# Exploring a minibinder for YbeY, swap by swap

The target is the endoribonuclease YbeY, from the Terrabacteria group: MTPAPPEPSEPGSRPRAPRPARSTRRPRTQVHVQVDDPYVAEVDARSLKEVVVATLLAEGRPGVEVTVVITGDEAVAGLNARFCGVDGPTDVLSFPAQEPAGGFVAAPGAASYLGDIVIALPYTRRQAAELGRSLADELRLLAVHGALHLLGYDHAQPDDEAAMWARQDAVLGRRANSKWQIANSK

The starting design is a 70-residue minibinder: MKTIREKAEETMKAINAYYDEKFREIEAKADEMSEEEVRRAKNALASQYLRELRLFIADVKEMRREEARQ

Backbone model:
Amino acid sequence: MTPAPPEPSEPGSRPRAPRPARSTRRPRTQVHVQVDDPYVAEVDARSLKEVVVATLLAEGRPGVEVTVVITGDEAVAGLNARFCGVDGPTDVLSFPAQEPAGGFVAAPGAASYLGDIVIALPYTRRQAAELGRSLADELRLLAVHGALHLLGYDHAQPDDEAAMWARQDAVLGRRANSKWQIANSK
Amino acid sequence: MKTIREKAEETMKAINAYYDEKFREIEAKADEMSEEEVRRAKNALASQYLRELRLFIADVKEMRREEARQ
Repeated sequence: MTPAPPEPSEPGSRPRAPRPARSTRRPRTQVHVQVDDPYVAEVDARSLKEVVVATLLAEGRPGVEVTVVITGDEAVAGLNARFCGVDGPTDVLSFPAQEPAGGFVAAPGAASYLGDIVIALPYTRRQAAELGRSLADELRLLAVHGALHLLGYDHAQPDDEAAMWARQDAVLGRRANSKWQIANSK
Repeated sequence: MKTIREKAEETMKAINAYYDEKFREIEAKADEMSEEEVRRAKNALASQYLRELRLFIADVKEMRREEARQ
């Protein structure tokens, strides 16, 4: 008593319905960029998506899902206080999603959720101006940095810091420099 | 009868209170967890919070679109 309902079969007027071909796609890298309404005109969401995708692929992690949130200083400060125990805004926060315990099995073709990258746009705008950099360049740098953090790199480890600098440079097509260290230091 | 703004404010307050409570629950159990486990739990909670905020914002936008059609 285990009926296996067949898919509606085409042909074979009679005897054997062929099995329908299973349409499967490899899990795609999915990067979502959400920009709060006040900042939409200042953000090239496609450019941010592209550098995060490039980072994930260069790190051998296709088929994952990431959200980049571009928001205001107060929202970032609230997250920082609520979940990190630190007062005040910062330029970027990363929140890795916890892997499911107990061998959770994703549906075929579903991407694994890696986590969120949250960027404070007004803070970043001020920082870019102080460094003589465009806002677009600074946002791309922070998005790449946040993606590396989601992948497990950590500033507190010297080997990870050097590796993060090298990876950022490779993806952005330029040398990362001490200005990045200043952007992260507080 | 509550306005959309008043409903949204009440819902946001409830969301924040729920996640503040869940954060405190993680901290209350921290002595039974490794530092990595605590960090992962807090990060996962933040990720869930951000997803709930996205759904909430979408709901408010839909309610306002419905009001505007009337």

Two binder helices meet a site where the target's Leu79, Phe83 and Phe95 form a hydrophobic patch, bordered by its charged Arg82 and Asp116. Every structure and binding effect here is computed, and none has been measured.

## 1. Arg40 to Lys

Binder Arg40, on the second helix, has no lasting contact with the target. Does a lysine here bind more or less tightly?

About equally, the prediction says. Lysine keeps the positive charge and likewise finds no regular partner. The starting design remains the best design so far.

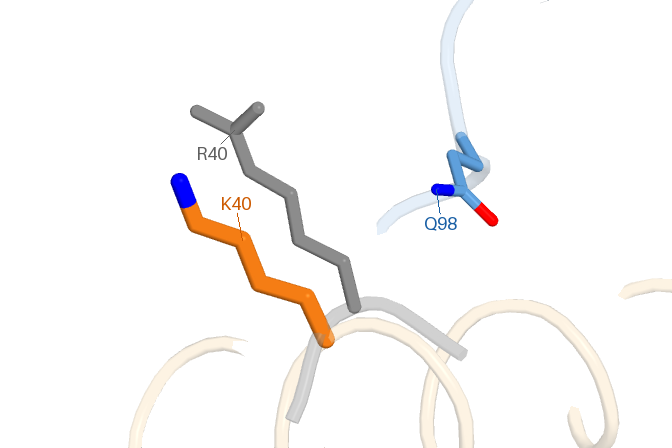
Arg40 to Lys beside target Gln98, with the old side chain gray, the new one orange and target residues blue. These views use one predicted model apiece and draw its polar contacts as dashes; the discussion ignores those that don't recur across predictions.

## 2. Ala41 to Met

Neighboring Ala41 also lacks a consistent partner on the target. What would you expect from methionine?

Expect roughly unchanged binding. The longer side chain still does not engage the target, and the swap is set aside.

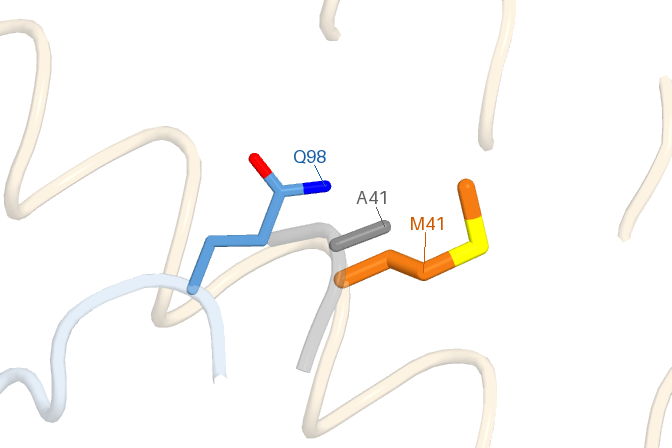
Ala41 to Met, with target Gln98.

## 3. Ala46 to Trp

Binder Ala46 nestles against the target's Phe83 and Phe95. Does a tryptophan mutant gain or lose affinity?

It loses a great deal of predicted affinity, and no reliable bound arrangement emerges. A space that suits a methyl group probably cannot hold a double ring.

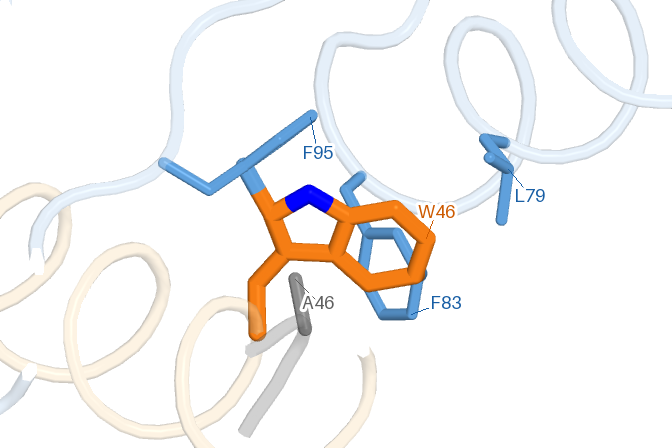
Ala46 to Trp among target Leu79, Phe83 and Phe95.

## 4. Arg54 to Val

Binder Arg54 lies against the target's Gln34 and Thr67 and forms a salt bridge with its Asp116. Does valine give better affinity than the best design so far?

No, predicted affinity is poorer, and the binder's placement becomes uncertain. Short, uncharged valine cannot form the salt bridge, a likely reason for the loss.

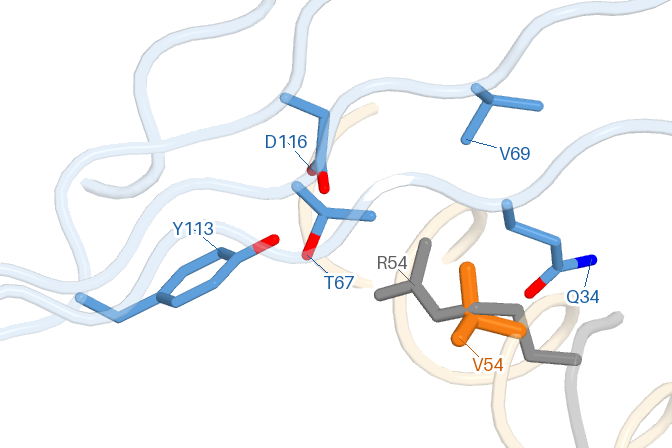
Arg54 to Val, with target Gln34, Thr67 and Asp116.

## 5. Arg54 to Gln and Lys61 to Gln

This mutant replaces both Arg54, the partner of target Asp116, and Lys61, which has no stable target contact. What is the expected effect?

Binding is expected to diminish, and the new contacts are unclear. Losing the salt bridge is a plausible cause, although the two swaps cannot be separated.

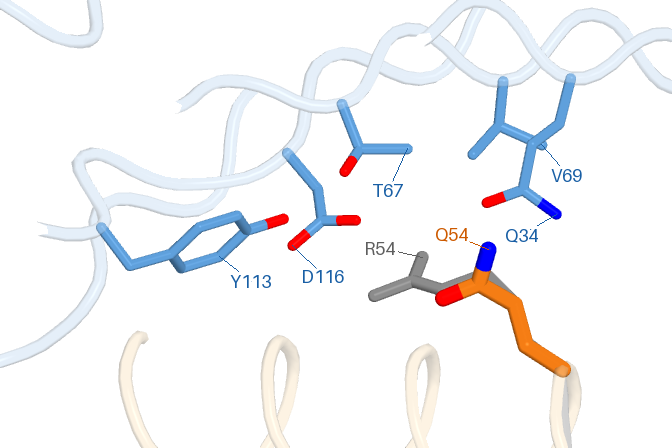
Arg54 to Gln, overlaid on the earlier design's pose, with target Gln34, Thr67 and Asp116.

## 6. Arg40 to Tyr

Binder Arg40 has no firm hold on the target. Does an aromatic tyrosine make binding tighter or looser?

Looser, by prediction, with no settled binding position. The contacts do not explain this, though lysine's tolerance suggests that positive charge matters here.

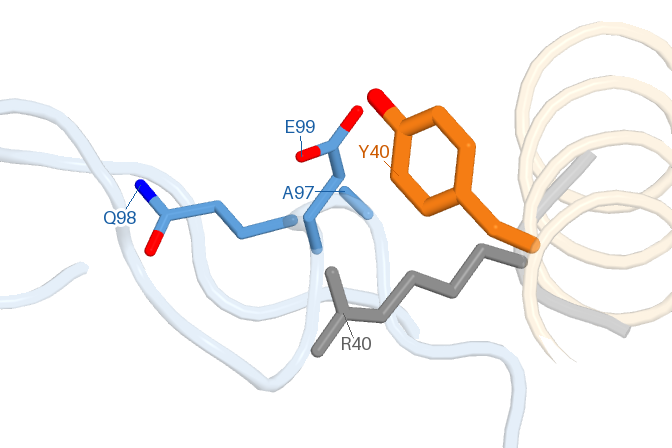
Arg40 to Tyr near target Ala97, Gln98 and Glu99.

## 7. Leu50 to Gly

Binder Leu50 rests on the target's Leu79, Phe95 and Asp116. What should happen if it becomes glycine?

Expect much weaker binding, without a well-defined complex. Glycine removes a hydrophobic side chain from the middle of the interface and tends to loosen helices. Both effects may contribute.

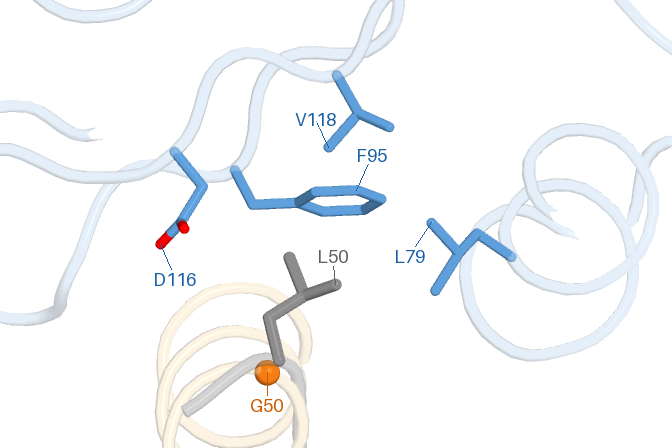
Leu50 to Gly, overlaid on the earlier design's pose, with target Leu79, Phe95, Asp116 and Val118.

## 8. Arg54 to Lys

Lysine preserves the charge that binder Arg54 offers to target Asp116. Is affinity gained or lost?

It is predicted to be lost, and lysine's contacts cannot be assigned reliably. Charge alone seems insufficient: arginine's longer reach and flat, hydrogen-bonding tip may supply what valine, glutamine and lysine do not.

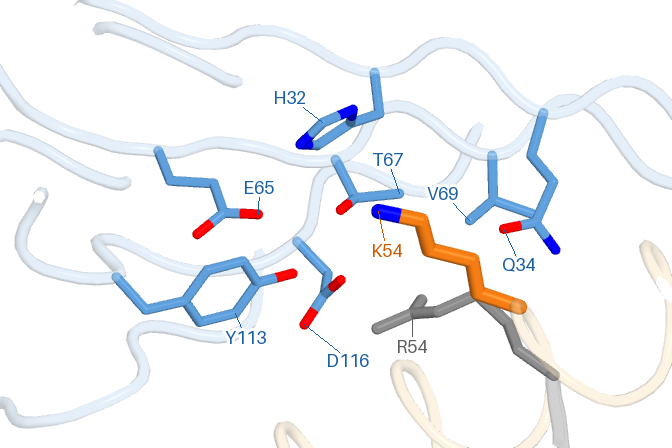
Arg54 to Lys, with target residues including Gln34, Thr67, Tyr113 and Asp116.

## 9. Arg40 to Leu

Here binder Arg40, without a regular target partner, becomes hydrophobic leucine. Does that improve on the best design so far?

No, computed affinity falls and the docking is uncertain. With lysine tolerated and both tyrosine and leucine unfavorable, this position may prefer a flexible, positive side chain.

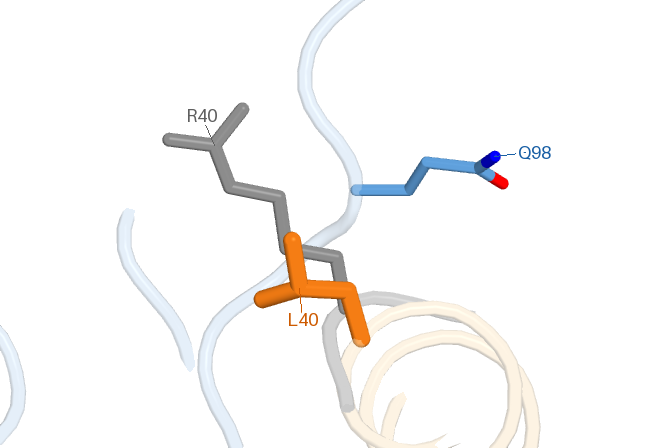
Arg40 to Leu beside target Gln98.

## 10. Leu45 to Met and Arg54 to Ile

Binder Leu45 touches target Phe83, while Arg54 meets target Gln34, Thr67 and Asp116. What effect should methionine and isoleucine have together?

They are expected to diminish binding sharply, leaving no dependable picture of the interface. Losing arginine probably hurts again, but methionine's share is unknown.

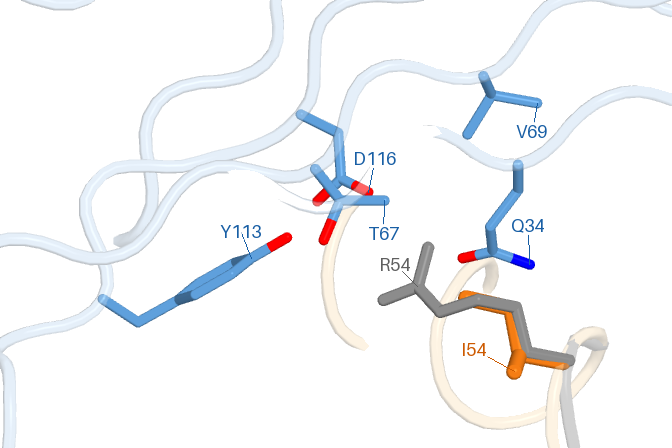
Arg54 to Ile, overlaid on the earlier design's pose, with target Gln34, Thr67 and Asp116.

## 11. Phe23 to Leu and Lys29 to Arg

On the binder's first helix, Phe23 leans on target Arg82 and Phe83, while Lys29 makes no persistent contact. Does this double mutant bind more or less tightly?

Far more tightly, in the prediction, and it becomes the best design so far. Leu23 touches the same two target residues, and Arg29 remains unengaged. Leucine may fit more comfortably than a rigid ring, but neither swap is tested alone, so neither can take the credit. Both carry forward.

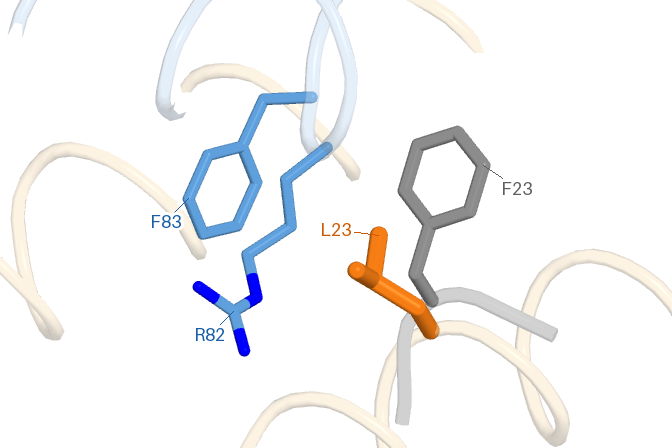
Phe23 to Leu, with target Arg82 and Phe83.

## 12. Leu50 to Phe

Binder Leu50 sits against target Leu79, Phe95 and Asp116. What would you expect from the larger phenylalanine?

Expect far weaker binding, with no clear placement on the target. Since glycine also fares badly, the position seems to need leucine's size and shape as well as its hydrophobicity.

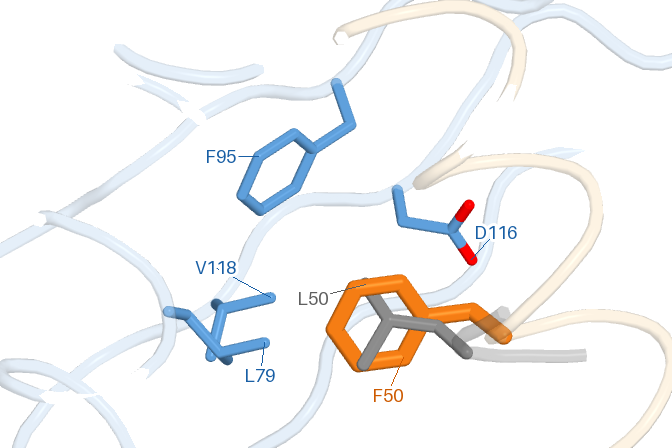
Leu50 to Phe among target Leu79, Phe95, Asp116 and Val118.

## 13. Arg40 to Gln and Tyr49 to His

Binder Arg40 has no consistent contact, whereas Tyr49 covers target Leu79 and Phe83. Does swapping both gain or lose affinity?

The mutant loses heavily in modelled affinity, and its contacts are unresolved. Smaller, more polar histidine may cover the hydrophobic patch poorly, and removing the charge at position 40 may add to the cost.

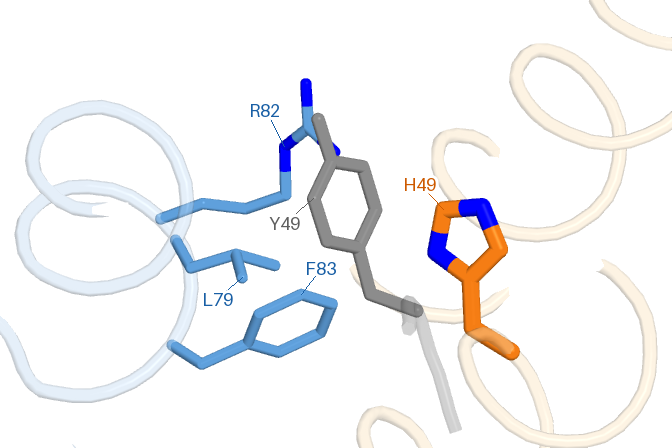
Tyr49 to His, with target Leu79, Arg82 and Phe83.

## 14. Ser47 to Asn

Binder Ser47 touches target Ala97 and hydrogen-bonds to target Asp116. Does asparagine offer better affinity?

No, predicted affinity is about equal. Asn47 keeps both contacts and adds a hydrogen bond to the backbone of target Phe95. Elsewhere, binder Leu50 reaches target Val118 and binder Lys61 forms a salt bridge with target Asp37, but binder Arg54 loses a hydrogen bond to target Tyr113. These changes may offset one another, and serine stays.

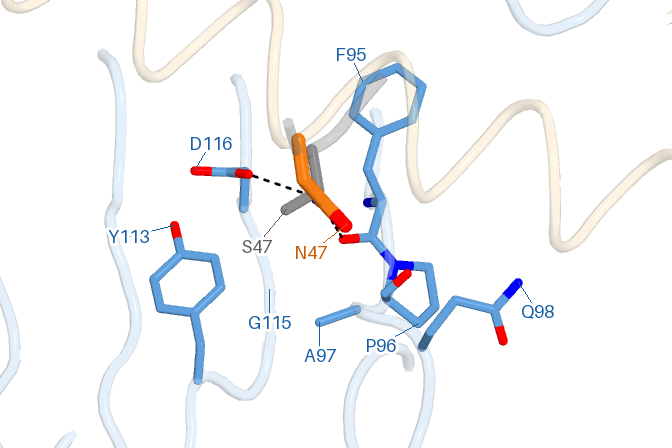
Ser47 to Asn, with target residues including Phe95, Ala97, Tyr113 and Asp116.

## 15. Tyr19 to Val

Tyr19, on the binder's first helix, makes no sustained contact with the target. What is the expected effect of valine?

It is expected to enhance binding, and this mutant becomes the best design so far. Val19 settles against target Arg82 and Phe83. Binder Asn16 gains a hydrogen bond to that arginine as Leu23 loses touch with it, and binder Ser47 now meets target Phe95. The compact side chain may let the helix seat more snugly.

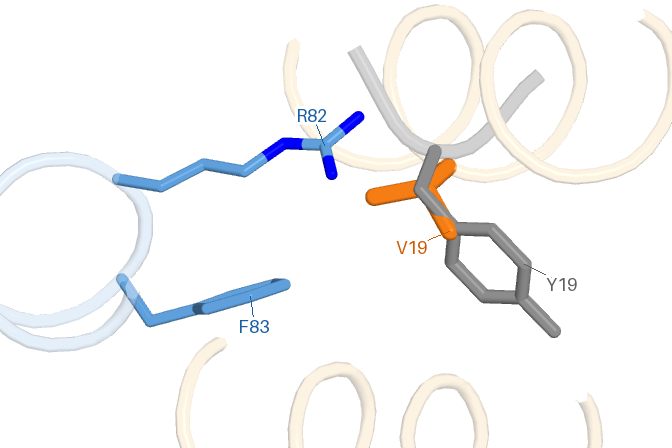
Tyr19 to Val beside target Arg82 and Phe83.

## 16. Ala46 to Tyr

Binder Ala46 still lies against target Phe83 and Phe95. Does tyrosine make binding tighter or looser?

Much looser, according to the prediction, with no convincing bound structure. As with tryptophan, the ring probably crowds a close fit, and alanine stays.

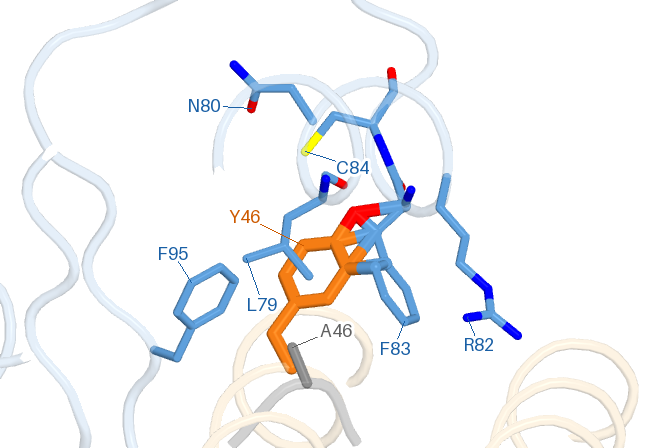
Ala46 to Tyr, with target residues including Leu79, Phe83 and Phe95.

## The resulting design and what YbeY wants

The best design overall carries Tyr19 to Val, Phe23 to Leu and Lys29 to Arg. It has a confidently modelled interface and is predicted to bind far better than the start.

Its sequence is: MKTIREKAEETMKAINAYVDEKLREIEARADEMSEEEVRRAKNALASQYLRELRLFIADVKEMRREEARQ

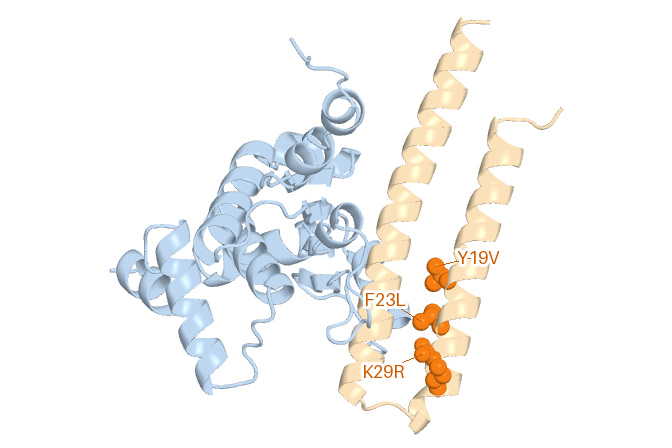
The final complex, with the target pale blue, the binder pale orange and side chains that differ from the start as orange spheres.

The predictions favor a second helix that closely fits the target's Leu79, Phe83 and Phe95 patch, using tiny Ala46, aliphatic Leu50 and, with less direct evidence, Leu45 and aromatic Tyr49. Target Asp116 is best served by arginine at binder position 54, alongside a small hydrogen-bonding residue, serine or asparagine, at 47.

On the first helix, they favor compact hydrophobic side chains against target Phe83: Val19, and probably Leu23, which arrives together with Arg29. Binder Asn16 and Asp20 provide a hydrogen bond and a salt bridge to target Arg82. Binder position 40, which touches target Pro100 in the final complex, does best with arginine or lysine.

The predictions argue against large rings at binder position 46, glycine or phenylalanine at 50, hydrophobic residues at 40, and replacing Arg54, even with lysine.